Researcher: How does a binder cover exposed hydrophobic side chains while satisfying the backbone groups and charges beside them? That is the problem at this site on bacterial NADH-quinone oxidoreductase subunit I.

The target sequence is: MAKVTINENRCKGCKLCISVCPKKIIIVQDKLNSKGFHPVGISDMEKCIGCAFCAMMCPDCVIEVEK

The starting nanobody is: EVQLVESGGGLVQPGRSLTLSCAASGFTDDDNSMGWYRQAPGKQRELVAAIYRGTPVYADSVKGRFTISRDNAKNSIYLQMNSLRPEDTALYYCAADVLEDGRLRFYWGQGTQVTVSS

Folding the sequences together gives this model.
């Protein structure tokens, strides 16, 4: 089972990872992080296929994938 | 050891085409992603295209112009670059996520230079 971990305090909410998720499970969260951005999160981890496109796309390198 | 070797870069005129190749070795599992990054002088390295189990993704700046493909028998990926623009000038890196002990570890090649200029 794949697992995606996001460092929310470093996420700037650029949304680039949303555009590359083939399962469309990455969402912008309503909360603000410590830097004033809305970080992304995972809406349904069970649908993750472990492709790591989100980690590859993230310019701030805040996403890790385990599987 | 994992090795990624890029080839196919060069100097081309705007509007022309170029194909990059990447030969990979040191892993046999095809349940990984491979892709292309590029880095222009003074800019951050950015993802250009990636492919996983036949499903590609592209950066918005190259959609419709670049095509990634993968040949699992040759353990290689390719990047067809059409309608090249001067802003595509960069060092292009092949990359792969390889599963090691339950974690994806990221490997890079040394890069191949693409220069688009009159």

Modeller: Structures and outcomes alike come from prediction, not measurement. Numbering is sequential along each chain, without an antibody scheme. The binder's CDR2 and framework cover target Phe53 and Met56, while CDR1 and CDR3 meet target Lys67. Each candidate makes replacements in the template, the best binder so far.

Researcher: What does Thr55Ile do in CDR2?

Modeller: The modelled interaction gets stronger, and this becomes the template. Threonine grazes target Phe53; isoleucine also brushes target Pro22 and Ile49, although binder Ser33 loses its packing against Phe53. A nonpolar side chain probably suits these hydrophobic neighbours.

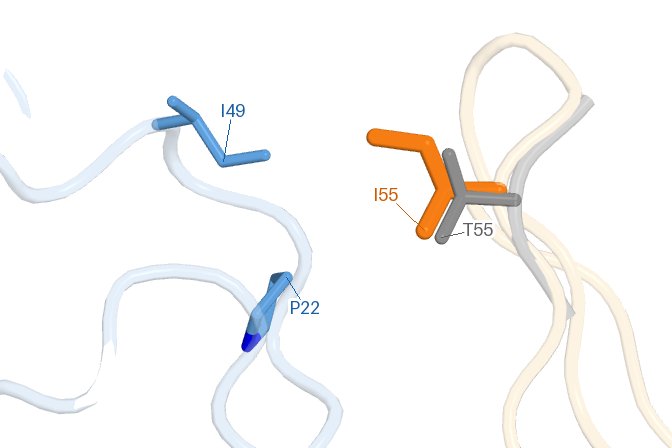
Thr55Ile near target Pro22 and Ile49, with the old side chain gray, the new one orange and target residues blue. Each close-up shows one of several predicted models, with close polar atoms joined by dashes; the text counts only contacts that most of the models share.

Researcher: And Ala50Val, also in CDR2?

Modeller: The modelled interaction gets much weaker. Alanine rests against target Phe53 and Met56. Valine keeps only Phe53, and binder Leu47 also loses Met56. Despite some gains elsewhere, the branched side chain seems too bulky here.

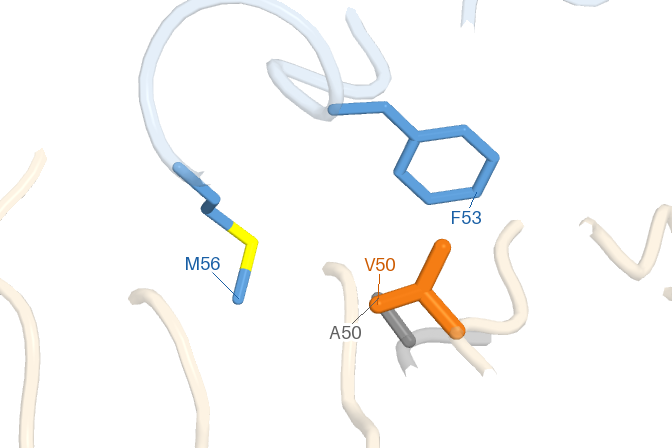
Ala50Val beside target Phe53 and Met56.

Researcher: What about Gly102Ser in CDR3?

Modeller: Predicted strength is essentially unchanged, so glycine stays. Both residues form a backbone-to-backbone hydrogen bond with target Lys67, which needs no side chain.

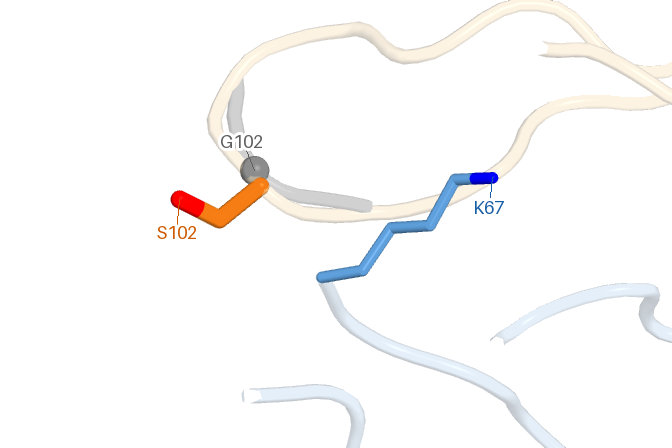
Gly102Ser beside target Lys67.

Researcher: How does Met34Tyr+Ala50Ile+Tyr52Gln fare, across CDR1 and CDR2?

Modeller: It greatly weakens the modelled interaction, leaving no reliable pose. In the template, Met34 only skims target Met56, but Tyr52 lies against target Ile49, Gly50, Cys51 and Phe53, hydrogen bonding to the Ile49 backbone and to Lys67. Losing that ring or crowding binder position 50 could be responsible.

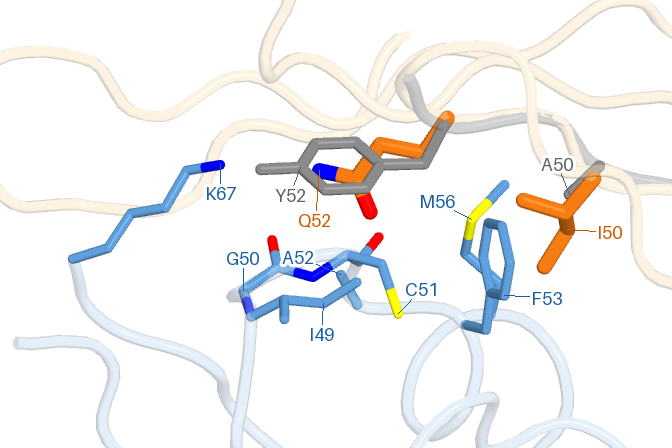
Tyr52Gln+Ala50Ile overlaid on the template's pose, near target Ile49, Phe53 and Met56.

Researcher: And Tyr52Ile+Val57Leu+Asp97Leu, spanning CDR2 and CDR3?

Modeller: The modelled interaction is far weaker, and the binder's placement is uncertain. Besides removing the tyrosine, this alters binder Val57, which sits against target Val20 and Phe53, and binder Asp97, which grazes target Cys51, Ala52 and Met56. No single replacement can be blamed.

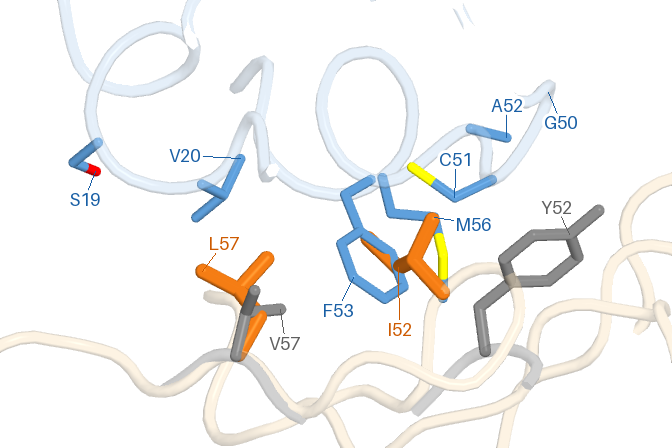
Tyr52Ile+Val57Leu overlaid on the template's pose, near target Val20, Cys51 and Phe53.

Researcher: What does Val57Asn do alone?

Modeller: It makes the modelled interaction much weaker, with no dependable pose. Valine covers target Val20 and Phe53, and a polar amide is probably a poor partner for them.

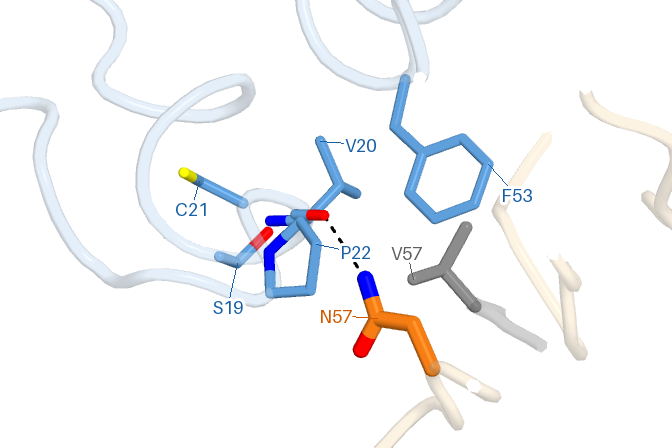
Val57Asn near target Val20, Pro22 and Phe53.

Researcher: What about Ser33Thr+Pro56Thr+Leu99Glu, one in each CDR?

Modeller: The modelled interaction holds about level, and the template stays. Binder Thr33 keeps serine's hydrogen bond to the target Cys51 backbone and adds packing against Phe53 and Met56. Binder position 56 makes no lasting contact either way. Glu99 loosens leucine's contact with target Lys67, binder Tyr52 loses its bond to that lysine, and binder Arg103 loses salt bridges to target Glu64 and Glu66. Gains and losses may cancel.

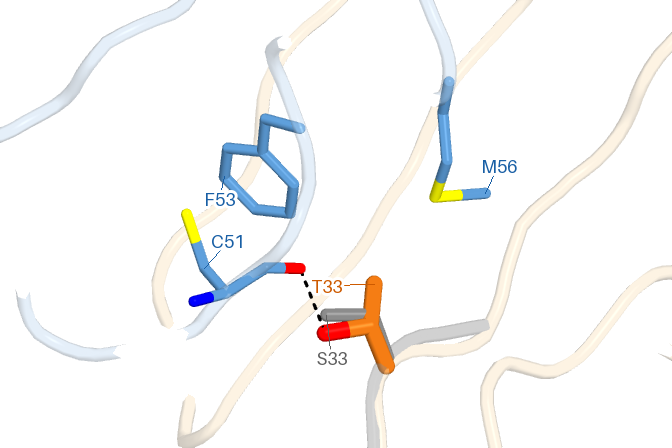
Ser33Thr beside target Cys51, Phe53 and Met56.

Researcher: And Asp31Thr+Gly35Tyr+Ala50Ile, in CDR1 and CDR2?

Modeller: This candidate's modelled interaction is far weaker, and its pose is unresolved. It removes the charge that pairs with target Lys67 and enlarges two small residues near target Met56. Either could hurt.

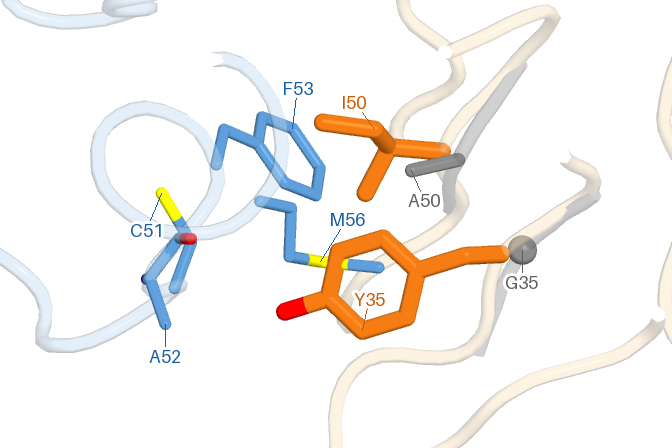
Ala50Ile+Gly35Tyr overlaid on the template's pose, near target Phe53 and Met56.

Researcher: How does Val57Thr compare?

Modeller: Predicted strength hardly moves, so valine stays. Threonine preserves the packing against target Val20 and Phe53 and adds a hydrogen bond to the Val20 backbone. Its valine-like branching may explain why it is tolerated where asparagine is not.

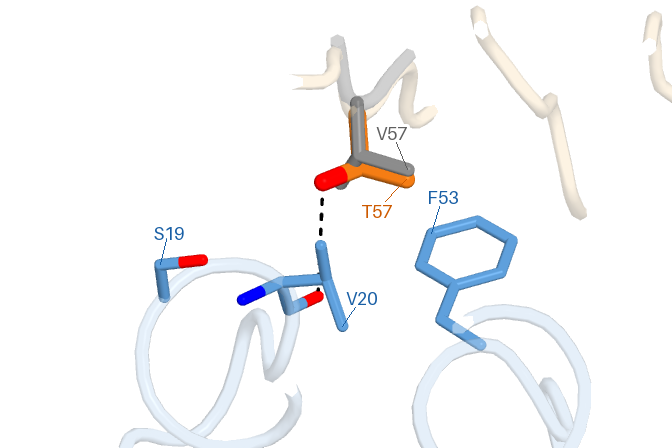
Val57Thr beside target Ser19, Val20 and Phe53.

Researcher: What happens with Tyr52Asp+Ile55Leu+Leu99Thr?

Modeller: The modelled interaction weakens sharply. Binder Asp52 still meets target Cys51 and Phe53 but lacks both of tyrosine's hydrogen bonds. Leu55 settles against target Pro22 and Phe53, while Thr99 scarcely reaches target Lys67. That lysine also loses its salt bridge to binder Asp31 and its backbone bond to binder Gly102, so the cost may be shared.

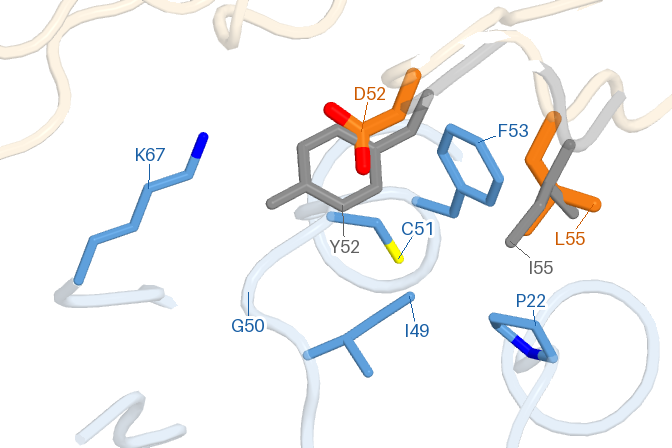
Tyr52Asp+Ile55Leu near target Pro22, Ile49, Phe53 and Lys67.

Researcher: And Ala50Ser+Tyr52Trp+Asp97Glu?

Modeller: A much weaker modelled interaction results, without a trustworthy pose. All three side chains grow near target Cys51, Phe53 or Met56, so crowding is plausible. Keeping binder position 52 aromatic is not enough in this combination.

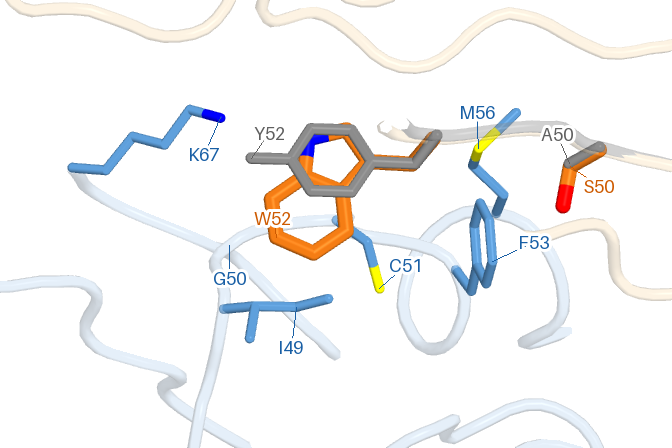
Tyr52Trp+Ala50Ser overlaid on the template's pose, near target Cys51, Phe53 and Met56.

Researcher: What does Asp97Leu do by itself?

Modeller: The modelled interaction gets much stronger, making this the template. Aspartate only grazes target Cys51, Ala52 and Met56, whereas leucine nestles against Met56. It probably adds hydrophobic contact while avoiding the cost of stripping water from a charge. In the earlier triple, the accompanying replacements evidently mask this benefit.

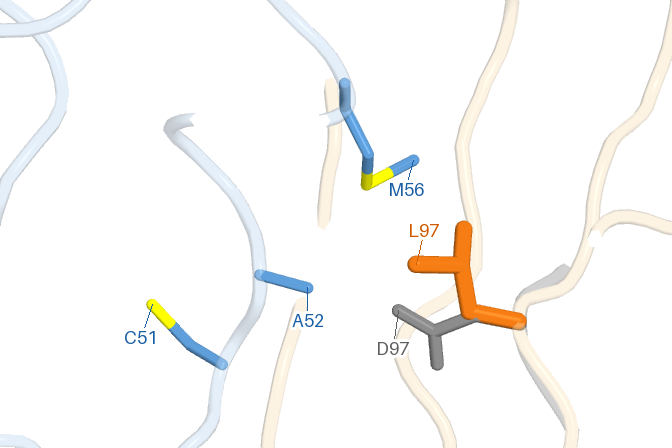
Asp97Leu beside target Cys51, Ala52 and Met56.

Researcher: How about Gly54Ser+Val57Ile+Gly102His?

Modeller: Together they strengthen the modelled interaction, and all three enter the template. Binder position 54 still has no consistent contact, Ile57 keeps target Val20 and Phe53, and His102 keeps the backbone bond to target Lys67. Binder Leu97 now also reaches target Ala52. Packing may be fuller, but no replacement is isolated.

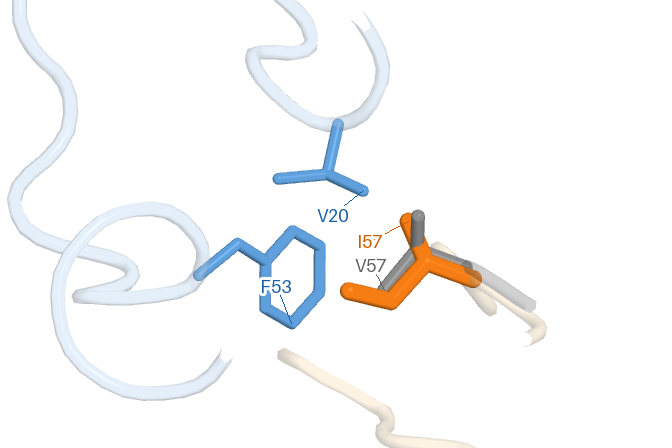
Val57Ile beside target Val20 and Phe53.

Researcher: And Tyr52Ile+Ile57Leu+Leu99Glu?

Modeller: The modelled interaction becomes far weaker, with no clear placement. Isoleucine cannot supply tyrosine's side-chain hydrogen bonding, leucine presents different branching to target Val20 and Phe53, and glutamate replaces a nonpolar contact with target Lys67. Their effects cannot be separated.

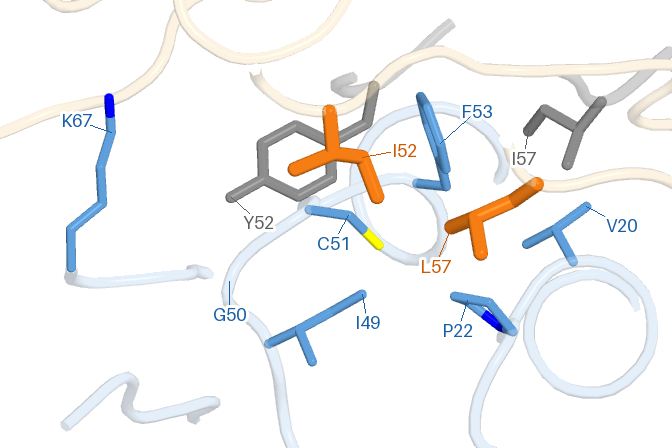
Tyr52Ile+Ile57Leu near target Val20, Ile49 and Phe53.

Researcher: What comes of Ile55Val+Leu97Val+Arg103Tyr?

Modeller: It leaves the modelled interaction much weaker. Binder Val55 merely brushes target Phe53, Val97 keeps target Met56 but loses Ala52, and Tyr103 touches target Glu66 without arginine's salt bridge. Shorter side chains and the lost charge may both contribute.

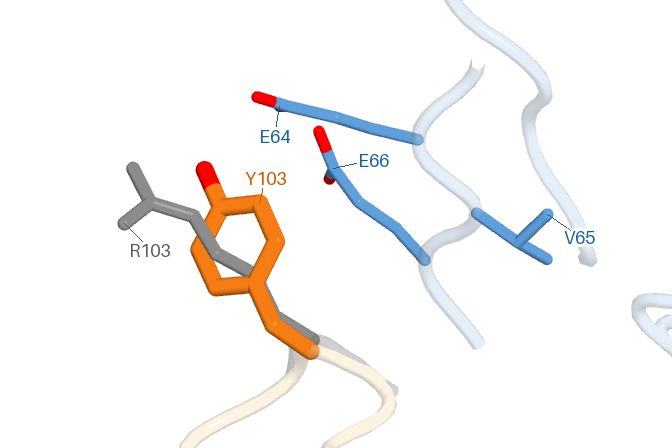
Arg103Tyr beside target Glu64, Val65 and Glu66.

Researcher: What about Ser33Tyr in CDR1?

Modeller: The modelled interaction gets weaker. Tyrosine trades serine's bond to the target Cys51 backbone for bonds to the Gly50 backbone and Lys67, and adds packing. However, binder Asp31 loses its backbone bond to target Lys67, binder Tyr52 its packing against target Ile49, and binder Leu97 its contact with target Ala52. The ring seems to displace useful neighbours.

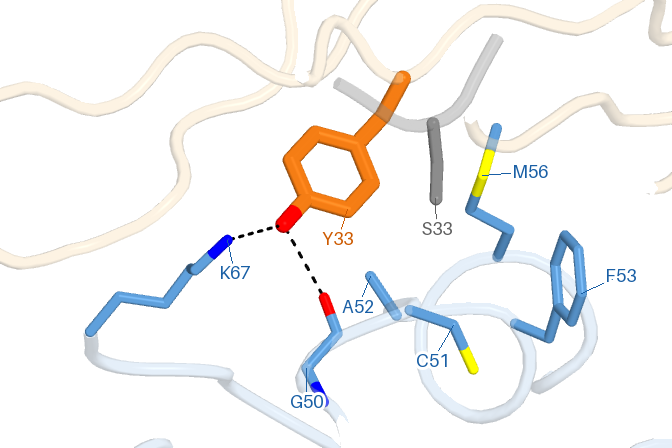
Ser33Tyr near target Gly50, Cys51, Ala52 and Lys67.

Researcher: And His102Arg?

Modeller: The modelled interaction is about as strong as before, so histidine stays. The backbone bond to target Lys67 persists, as it does with glycine and serine.

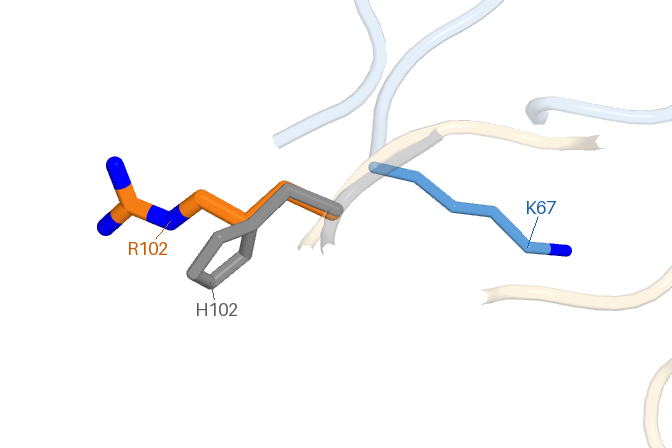
His102Arg beside target Lys67.

Researcher: What does Leu97His do?

Modeller: It weakens the modelled interaction greatly. Histidine still contacts target Ala52 and Met56, but binder Phe106 loses Met56. A flat, polar ring probably fits this hydrophobic cluster less well than leucine.

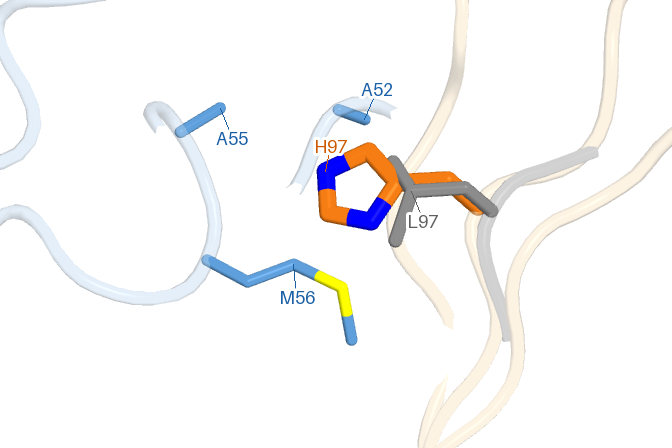
Leu97His beside target Ala52, Ala55 and Met56.

Researcher: Which design comes out best overall?

Modeller: The one carrying Gly54Ser+Thr55Ile+Val57Ile+Asp97Leu+Gly102His. Its modelled interaction is far stronger than the starting nanobody's, and its interface is confidently predicted.

Its sequence is: EVQLVESGGGLVQPGRSLTLSCAASGFTDDDNSMGWYRQAPGKQRELVAAIYRSIPIYADSVKGRFTISRDNAKNSIYLQMNSLRPEDTALYYCAALVLEDHRLRFYWGQGTQVTVSS

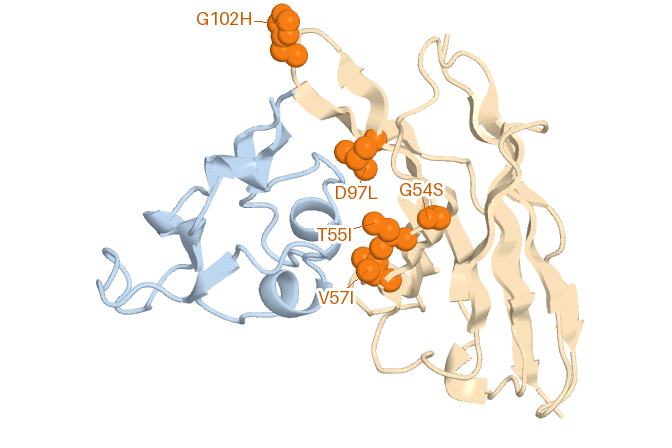
The final complex, with the target pale blue, the binder pale orange and side chains that differ from the start as orange spheres.

Researcher: What does this target want from a binder?

Modeller: The predictions favor aliphatic side chains over its hydrophobic patch: binder Leu97 against target Ala52 and Met56, Ile55 against target Phe53, and a beta-branched residue at binder position 57 against target Val20 and Phe53. They favor keeping binder Ala50 and a small hydroxyl residue at position 33. Binder Tyr52, Asp31 and Arg103 supply hydrogen bonds or salt bridges and look worth keeping, though none is replaced alone. Binder position 102 bonds through its backbone and accepts varied side chains.

On the binder, the predictions argue against extra bulk at 50, a large ring at 33, asparagine at 57, and aspartate or histidine at 97.